# Designing a nanobody against a gamma-glutamylcyclotransferase family protein

The target is a gamma-glutamylcyclotransferase family protein from Thermodesulfobacteriota.

Target sequence: MKYYVFVYGTLRQGCSNHHLLKNARFLGRARTMEKYALYVDDFPYLYKEQPWSRIRGEVYEVDDDGFSRLDELENHPFWYQREKRAVILEGGVIMDVWVYFFPRAKGTLVNSGDYLASDLCCNR

Starting nanobody, numbered sequentially along the chain: EVQLVESGGGLVQPGRSLTLSCAASGFTSSIDAMGWYRQAPGKQRELVAAIGSVGTVYADSVKGRFTISRDNAKNSIYLQMNSLRPEDTALYYCAADDDDGWDTYWGQGTQVTVSS

Modelled complex:
Amino acid sequence: MKYYVFVYGTLRQGCSNHHLLKNARFLGRARTMEKYALYVDDFPYLYKEQPWSRIRGEVYEVDDDGFSRLDELENHPFWYQREKRAVILEGGVIMDVWVYFFPRAKGTLVNSGDYLASDLCCNR
Amino acid sequence: EVQLVESGGGLVQPGRSLTLSCAASGFTSSIDAMGWYRQAPGKQRELVAAIGSVGTVYADSVKGRFTISRDNAKNSIYLQMNSLRPEDTALYYCAADDDDGWDTYWGQGTQVTVSS
């Protein structure tokens, strides 16, 4: 079965956990249609109840095994909780994708909604 | 210079209809998507509807009542708002995403007021 996942943090290209997506099909860069609040502490934390900015990220296609590994990384549903949300890909395709949210604000707000603009991004 | 010009707002009674229009000009690259966001007093700006090269999205609160459409030749979008409710009262903003800069451009907004 195939799952479409929007990644906005350490799973993005050039970031520490991206290797977990080595076998996933990259669909493109994307941003959320709705606004959320991206916070960064030890990890990025996306808080859906605070409509601050559209969130920048990437969409990947994963199989059942890939999706299970992502749930394990995110400790779903105990730490992050995934829900489907609309994003738009570069080129103008709107699609529903899985997004990992955090149930509260944790850390420092990233005004732009782009983890790559934060000081904690992009090694490994 | 990039411009988004909204029109069609006004004062209407509950249950009535309005059509909003937005024309985009001044873009140097193609426009990936256009949409409508709204902001009620004391609230954050929220998505109402958007249309891309493929696909549309609607806020749950407007599904079945609002319809977005796009005229690519005119770089324009329209929002047909039916069965309007007092809670639809807001400043409605046109928004456009370009394909190169990852920028979102905003219009000045058009006021919709639904009241007896």

All structures and binding effects described here are predicted by computation rather than measured in a laboratory.

## Trial 1

Asparagine in place of Gly52, in the binder's CDR2, is predicted to diminish binding sharply. The glycine only grazes target Gly92 and Ile94, and the variant cannot be placed reliably on the target. There may be no room for the larger residue, and the starting design remains the template.

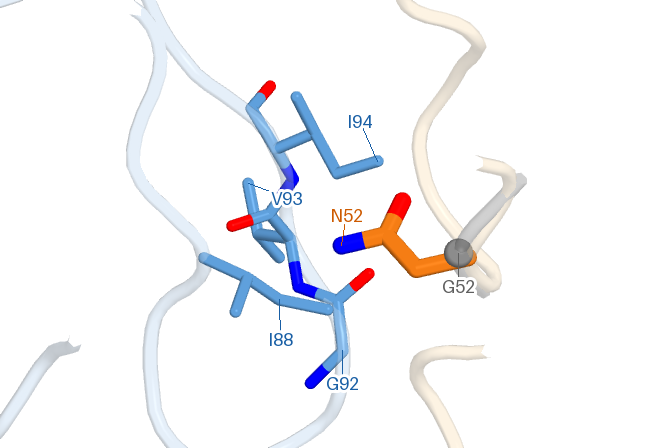
Asparagine in place of Gly52, laid onto the earlier pose, with the old residue gray, the new one orange and target Ile88, Gly92, Val93 and Ile94 blue. Dashes in these pictures mark polar contacts in a single prediction; the description keeps to bonds found in a majority of the models.

## Trial 2

With isoleucine in place of Asp97, in CDR3, predicted affinity is lower. The aspartate forms a salt bridge with target Arg54, whereas isoleucine rests against that arginine, Met33 and Ile88. The pose shifts, and binder Tyr37 loses its hydrogen bond to the target's Met33 backbone. Extra packing seems a poor exchange for the charge pair.

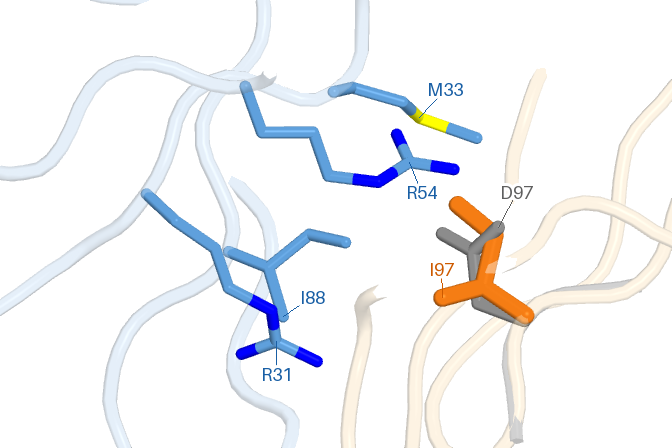
Isoleucine in place of Asp97, with the old binder laid onto the new pose, near target Arg31, Met33, Arg54 and Ile88.

## Trial 3

Serine in place of Thr104, in CDR3, leaves predicted binding about the same. Threonine hydrogen-bonds to target Arg31 and Arg54, while serine keeps only the Arg54 bond. Binder Trp102 also lets go of target Glu90. The lost contacts appear dispensable, but with no gain the template keeps threonine.

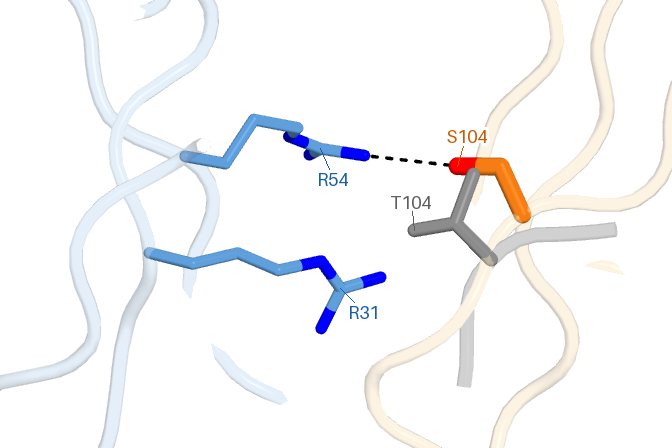
Serine in place of Thr104, beside target Arg31 and Arg54.

## Trial 4

Leucine in place of Val54, in CDR2, roughly matches the template in silico and is not adopted. Both residues lean on target Val93 and form a main-chain hydrogen bond with Ile94, although leucine loses a second one to Gly92. Backbone pairing with this target strand can evidently work with either aliphatic side chain.

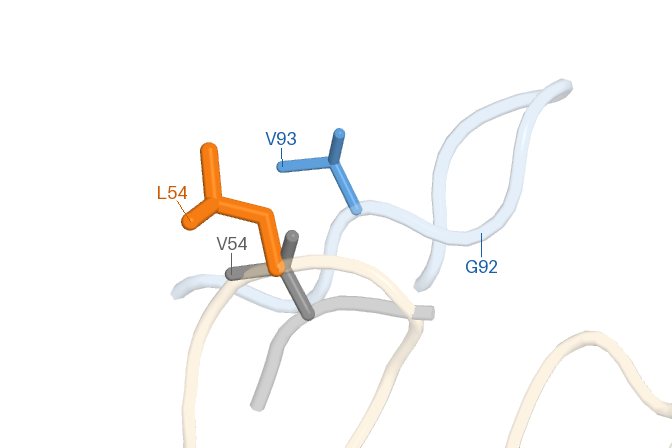
Leucine in place of Val54, beside target Gly92 and Val93.

## Trial 5

Tryptophan in place of Asp103, in CDR3, underperforms in silico. The aspartate merely brushes target Arg31, while the indole lies against Met33 and Arg54, and the neighbouring binder backbone gains hydrogen bonds. In the framework, however, Tyr37 loses its bond to target Met33 and Gln44 leaves target Pro51. Accommodating the ring may cost more than it returns.

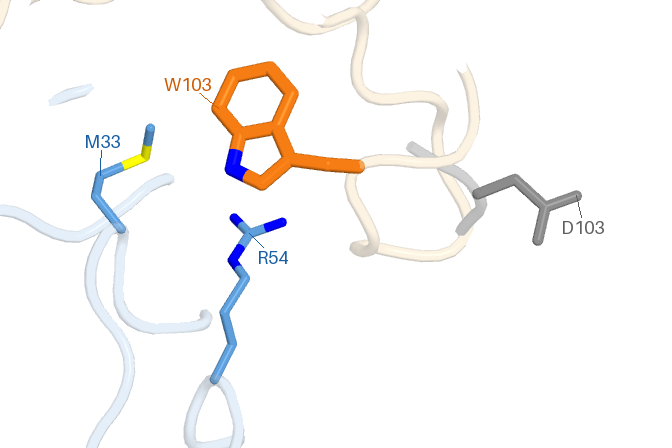
Tryptophan in place of Asp103, with the old binder laid onto the new pose, near target Met33 and Arg54.

## Trial 6

Glutamate in place of Asp32 in CDR1, together with serine in place of Asp103 in CDR3, is predicted to boost binding, and the pair enters the template. Asp32 contacts only target Gly91 and Gly92. The longer glutamate hydrogen-bonds to both their backbones, lies against Ile88 and reaches Arg31 for a salt bridge. Binder Ser103 makes no lasting contact.

Elsewhere, framework Gln44 and Leu47 gain hydrogen bonds to target Glu49 and Glu34 respectively, while binder Trp102 comes away from target Arg29. The new salt bridge is a plausible source of the gain, but neither mutation is tested alone.

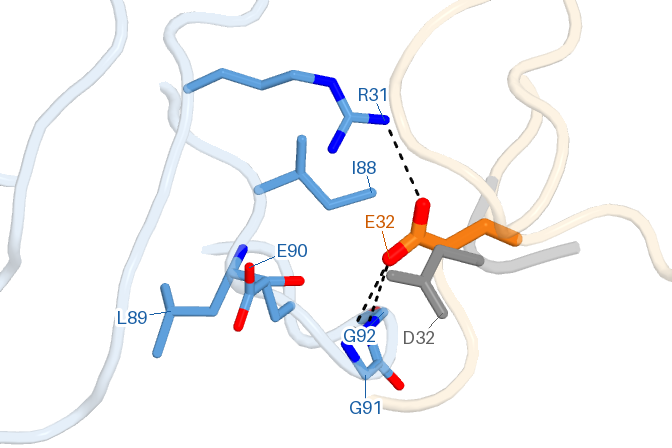
Glutamate in place of Asp32, with target Arg31 and the stretch from Ile88 to Gly92.

## Trial 7

Predicted affinity is much lower with leucine in place of Asp97. In the new template, this CDR3 aspartate pairs with both Arg31 and Arg54 of the target, whereas leucine meets only Ile88. Two hydrophobic replacements have now fared poorly, which suggests that the negative charge is what matters.

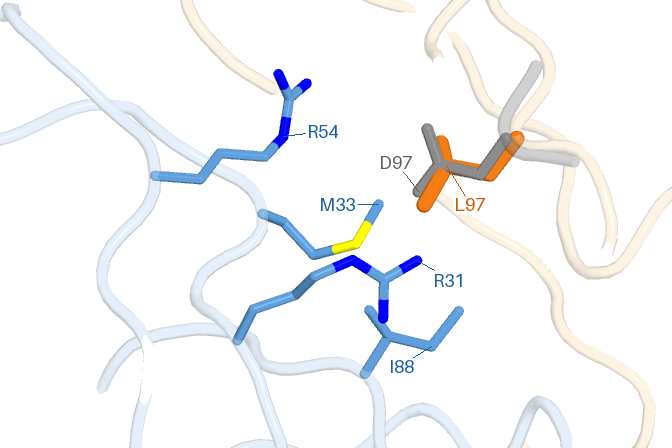
Leucine in place of Asp97, among target Arg31, Met33, Arg54 and Ile88.

## Trial 8

Tryptophan in place of Gly55, in CDR2, underperforms badly in silico. The glycine just skims target Ile94, and no dependable pose emerges for the variant. The bulky ring may crowd the loop where it meets the target strand, though there are no contacts to confirm this.

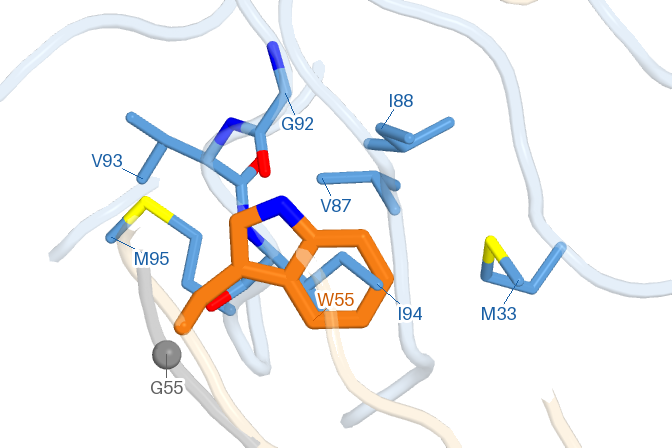
Tryptophan in place of Gly55, laid onto the earlier pose, near target Met33, Val87, Ile88 and Gly92 to Met95.

## Trial 9

Isoleucine in place of Val57, in CDR2, is predicted to diminish binding greatly. Valine nestles against target Ala86, Ile94, Met95 and Asp96, and isoleucine retains only the first two. The hydrogen bonds from binder Gln44 and Leu47 disappear as well. So much disruption from one extra carbon implies a tight fit.

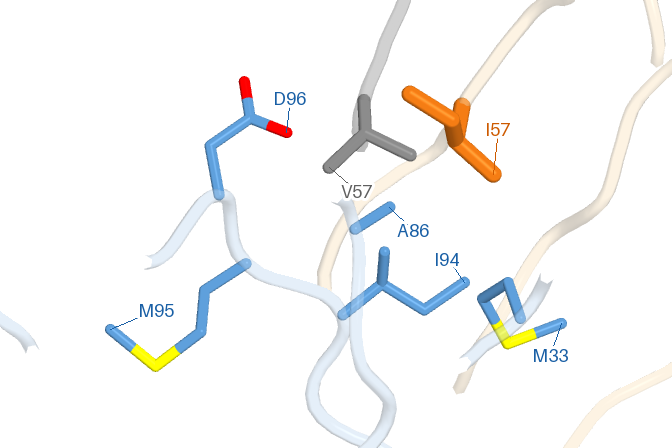
Isoleucine in place of Val57, with target Met33, Ala86, Ile94, Met95 and Asp96.

## Trial 10

Combining phenylalanine in place of Ala33 in CDR1 with glutamate in place of Gly101 in CDR3 gives far lower predicted affinity. The alanine hardly reaches target Ile88 and Ile94, while the ring presses on Met33, Arg54 and Ile88, and binder Glu32 loses its own Ile88 contact. Glu101 gives up the glycine's backbone hydrogen bond to target Arg56 and finds no stable partner. Either mutation could be responsible.

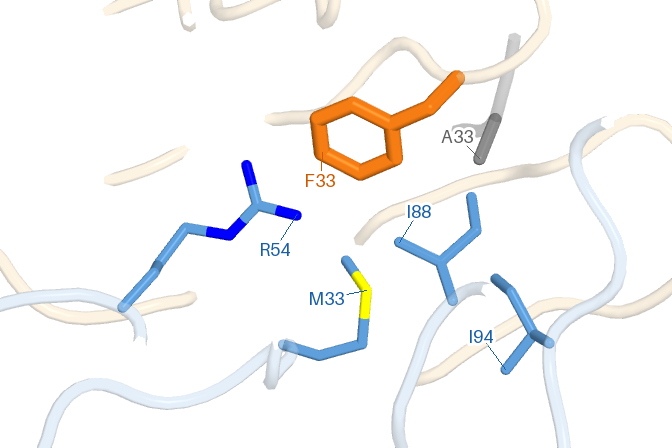
Phenylalanine in place of Ala33, with target Met33, Arg54, Ile88 and Ile94.

## Trial 11

Leucine in place of Val57 underperforms the template in silico. This CDR2 side chain keeps target Ala86 and picks up Met33, but abandons Ile94, Met95 and Asp96. Binder Tyr37 and Gln44 also lose hydrogen bonds to the target backbone. Again, a larger residue seems to unseat the framework.

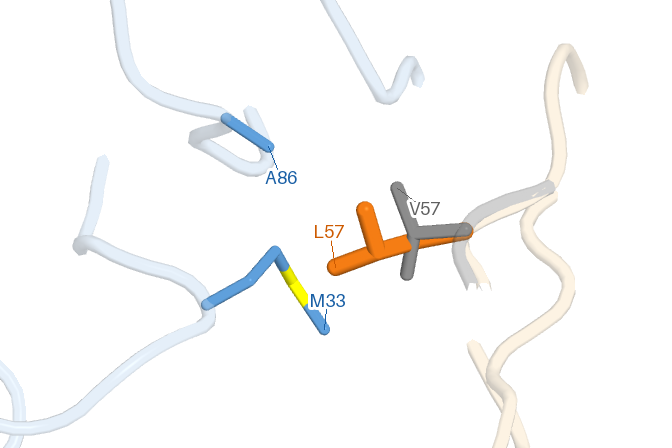
Leucine in place of Val57, with the old binder laid onto the new pose, near target Met33 and Ala86.

## Trial 12

With glutamate in place of Trp102, in CDR3, predicted affinity is higher, and the variant becomes the template. Although the tryptophan makes broad contacts in the starting design, by this stage it only grazes target Arg56. Glutamate forms a salt bridge with that arginine, so the gain probably comes from exchanging an underused ring for a complementary charge.

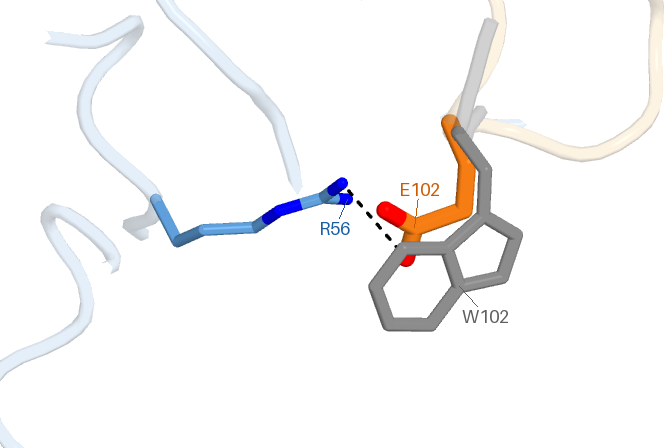
Glutamate in place of Trp102, beside target Arg56.

## Trial 13

Glycine in place of Val54 and serine in place of Gly55, both in CDR2, are together predicted to diminish binding. Position 54 loses its packing against target Val93 and its backbone bond to Ile94. Ser55 takes up contact with both, but binder Ser53 loses its side-chain hydrogen bonds to target Gly91 and Gly92. Moving the glycine may reshape the loop, although the two effects cannot be separated.

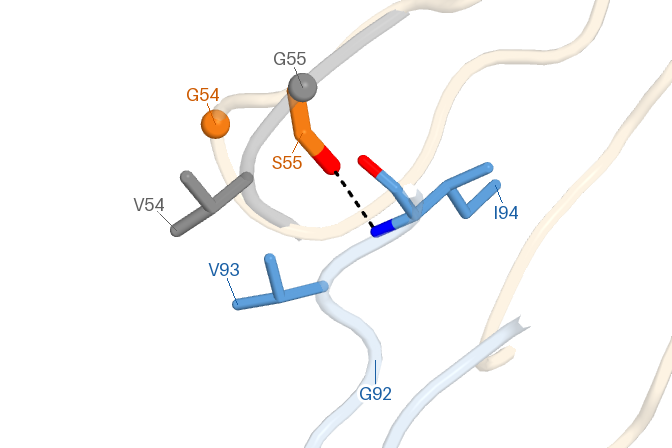
Glycine in place of Val54 and serine in place of Gly55, along target Gly92, Val93 and Ile94.

## Trial 14

A variant with phenylalanine in place of both Ala33 in CDR1 and Ile51 in CDR2 underperforms by a wide margin in silico. Where alanine only brushes target Ile88, Phe33 sits against it and Met33. Position 51 stays at the fringe of target Ile94, and binder Gly101 loses its bond to target Arg56. Both Phe33 variants do very poorly, which hints at crowding, but each carries a second mutation.

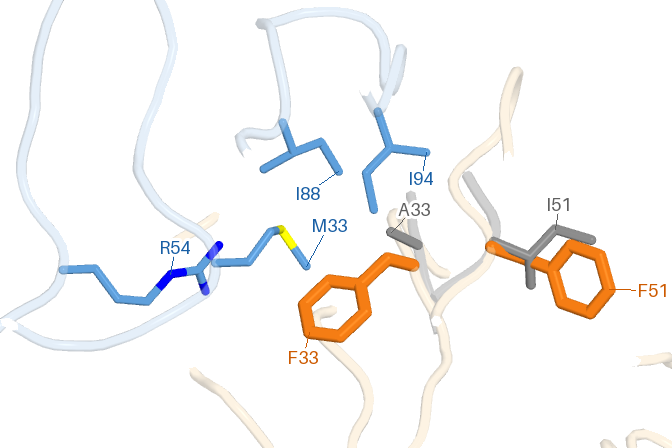
Phenylalanine in place of Ala33 and Ile51, with target Met33, Arg54, Ile88 and Ile94.

## Trial 15

Tyrosine in place of Val57 lowers predicted affinity. The ring keeps this CDR2 position in contact with target Ala86 and Asp96, but loses Ile94 and Met95. A flat aromatic side chain apparently fits this patch less well than compact valine does.

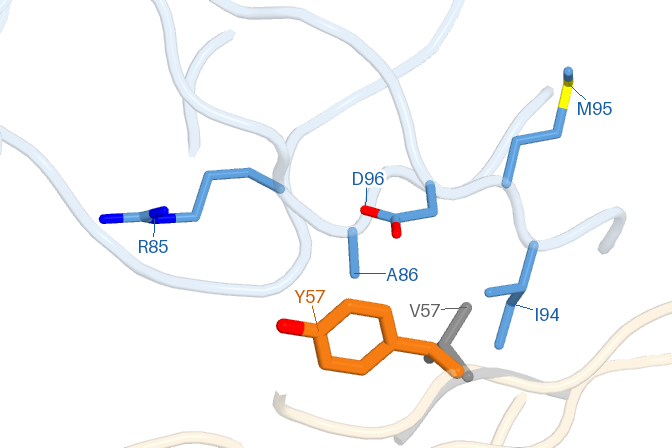
Tyrosine in place of Val57, with target Arg85, Ala86, Ile94, Met95 and Asp96.

## Trial 16

Leucine in place of Val57, now on the template carrying Glu102, is predicted to diminish binding severely. As before, it trades target Ile94, Met95 and Asp96 for Met33 while keeping Ala86. Framework Tyr37, Gln44 and Leu47 all lose hydrogen bonds, which supports the idea that leucine here disturbs how the whole nanobody sits.

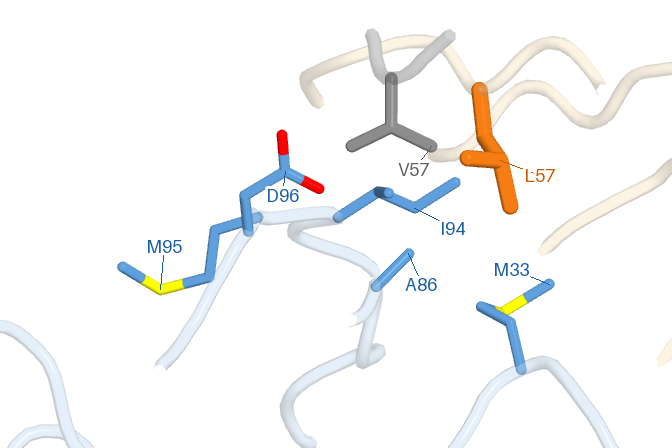
Leucine in place of Val57, with target Met33, Ala86, Ile94, Met95 and Asp96.

## The final design and what the target wants

The best design comes from trial 12, with glutamate in place of Asp32, glutamate in place of Trp102 and serine in place of Asp103. It far outperforms the starting nanobody in silico, and its interface is modelled with confidence.

Final sequence: EVQLVESGGGLVQPGRSLTLSCAASGFTSSIEAMGWYRQAPGKQRELVAAIGSVGTVYADSVKGRFTISRDNAKNSIYLQMNSLRPEDTALYYCAADDDDGESTYWGQGTQVTVSS

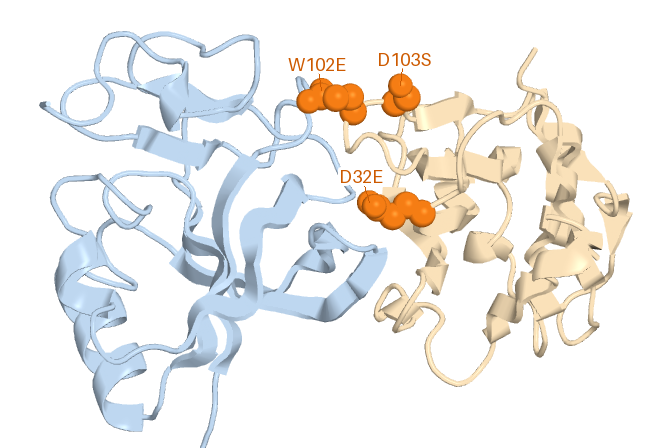
The final complex, with the target pale blue, the binder pale orange and side chains that differ from the start as orange spheres.

The predictions favor acidic side chains facing the target's arginines: binder Glu32 with Arg31, Asp97 with Arg31 and Arg54, and Glu102 with Arg56. A small hydroxyl residue at binder position 104, either threonine or serine, also engages Arg54.

In CDR2 they favor a close fit along the target strand. Binder Ser53 hydrogen-bonds to the backbone of target Gly91 and Gly92, valine or leucine at position 54 covers target Val93, and compact Val57 fits against target Ala86 and Ile94 to Asp96. Framework Tyr37, Gln44 and Leu47, which are never mutated, hold the target loops around Met33 and Glu49.

The predictions argue against a hydrophobic residue at binder position 97, anything larger than valine at 57, asparagine at 52 and tryptophan at 55 or 103. Less certainly, they also disfavor phenylalanine at 33. On this surface, modelled binding appears to gain more from well-placed negative charge than from added bulk.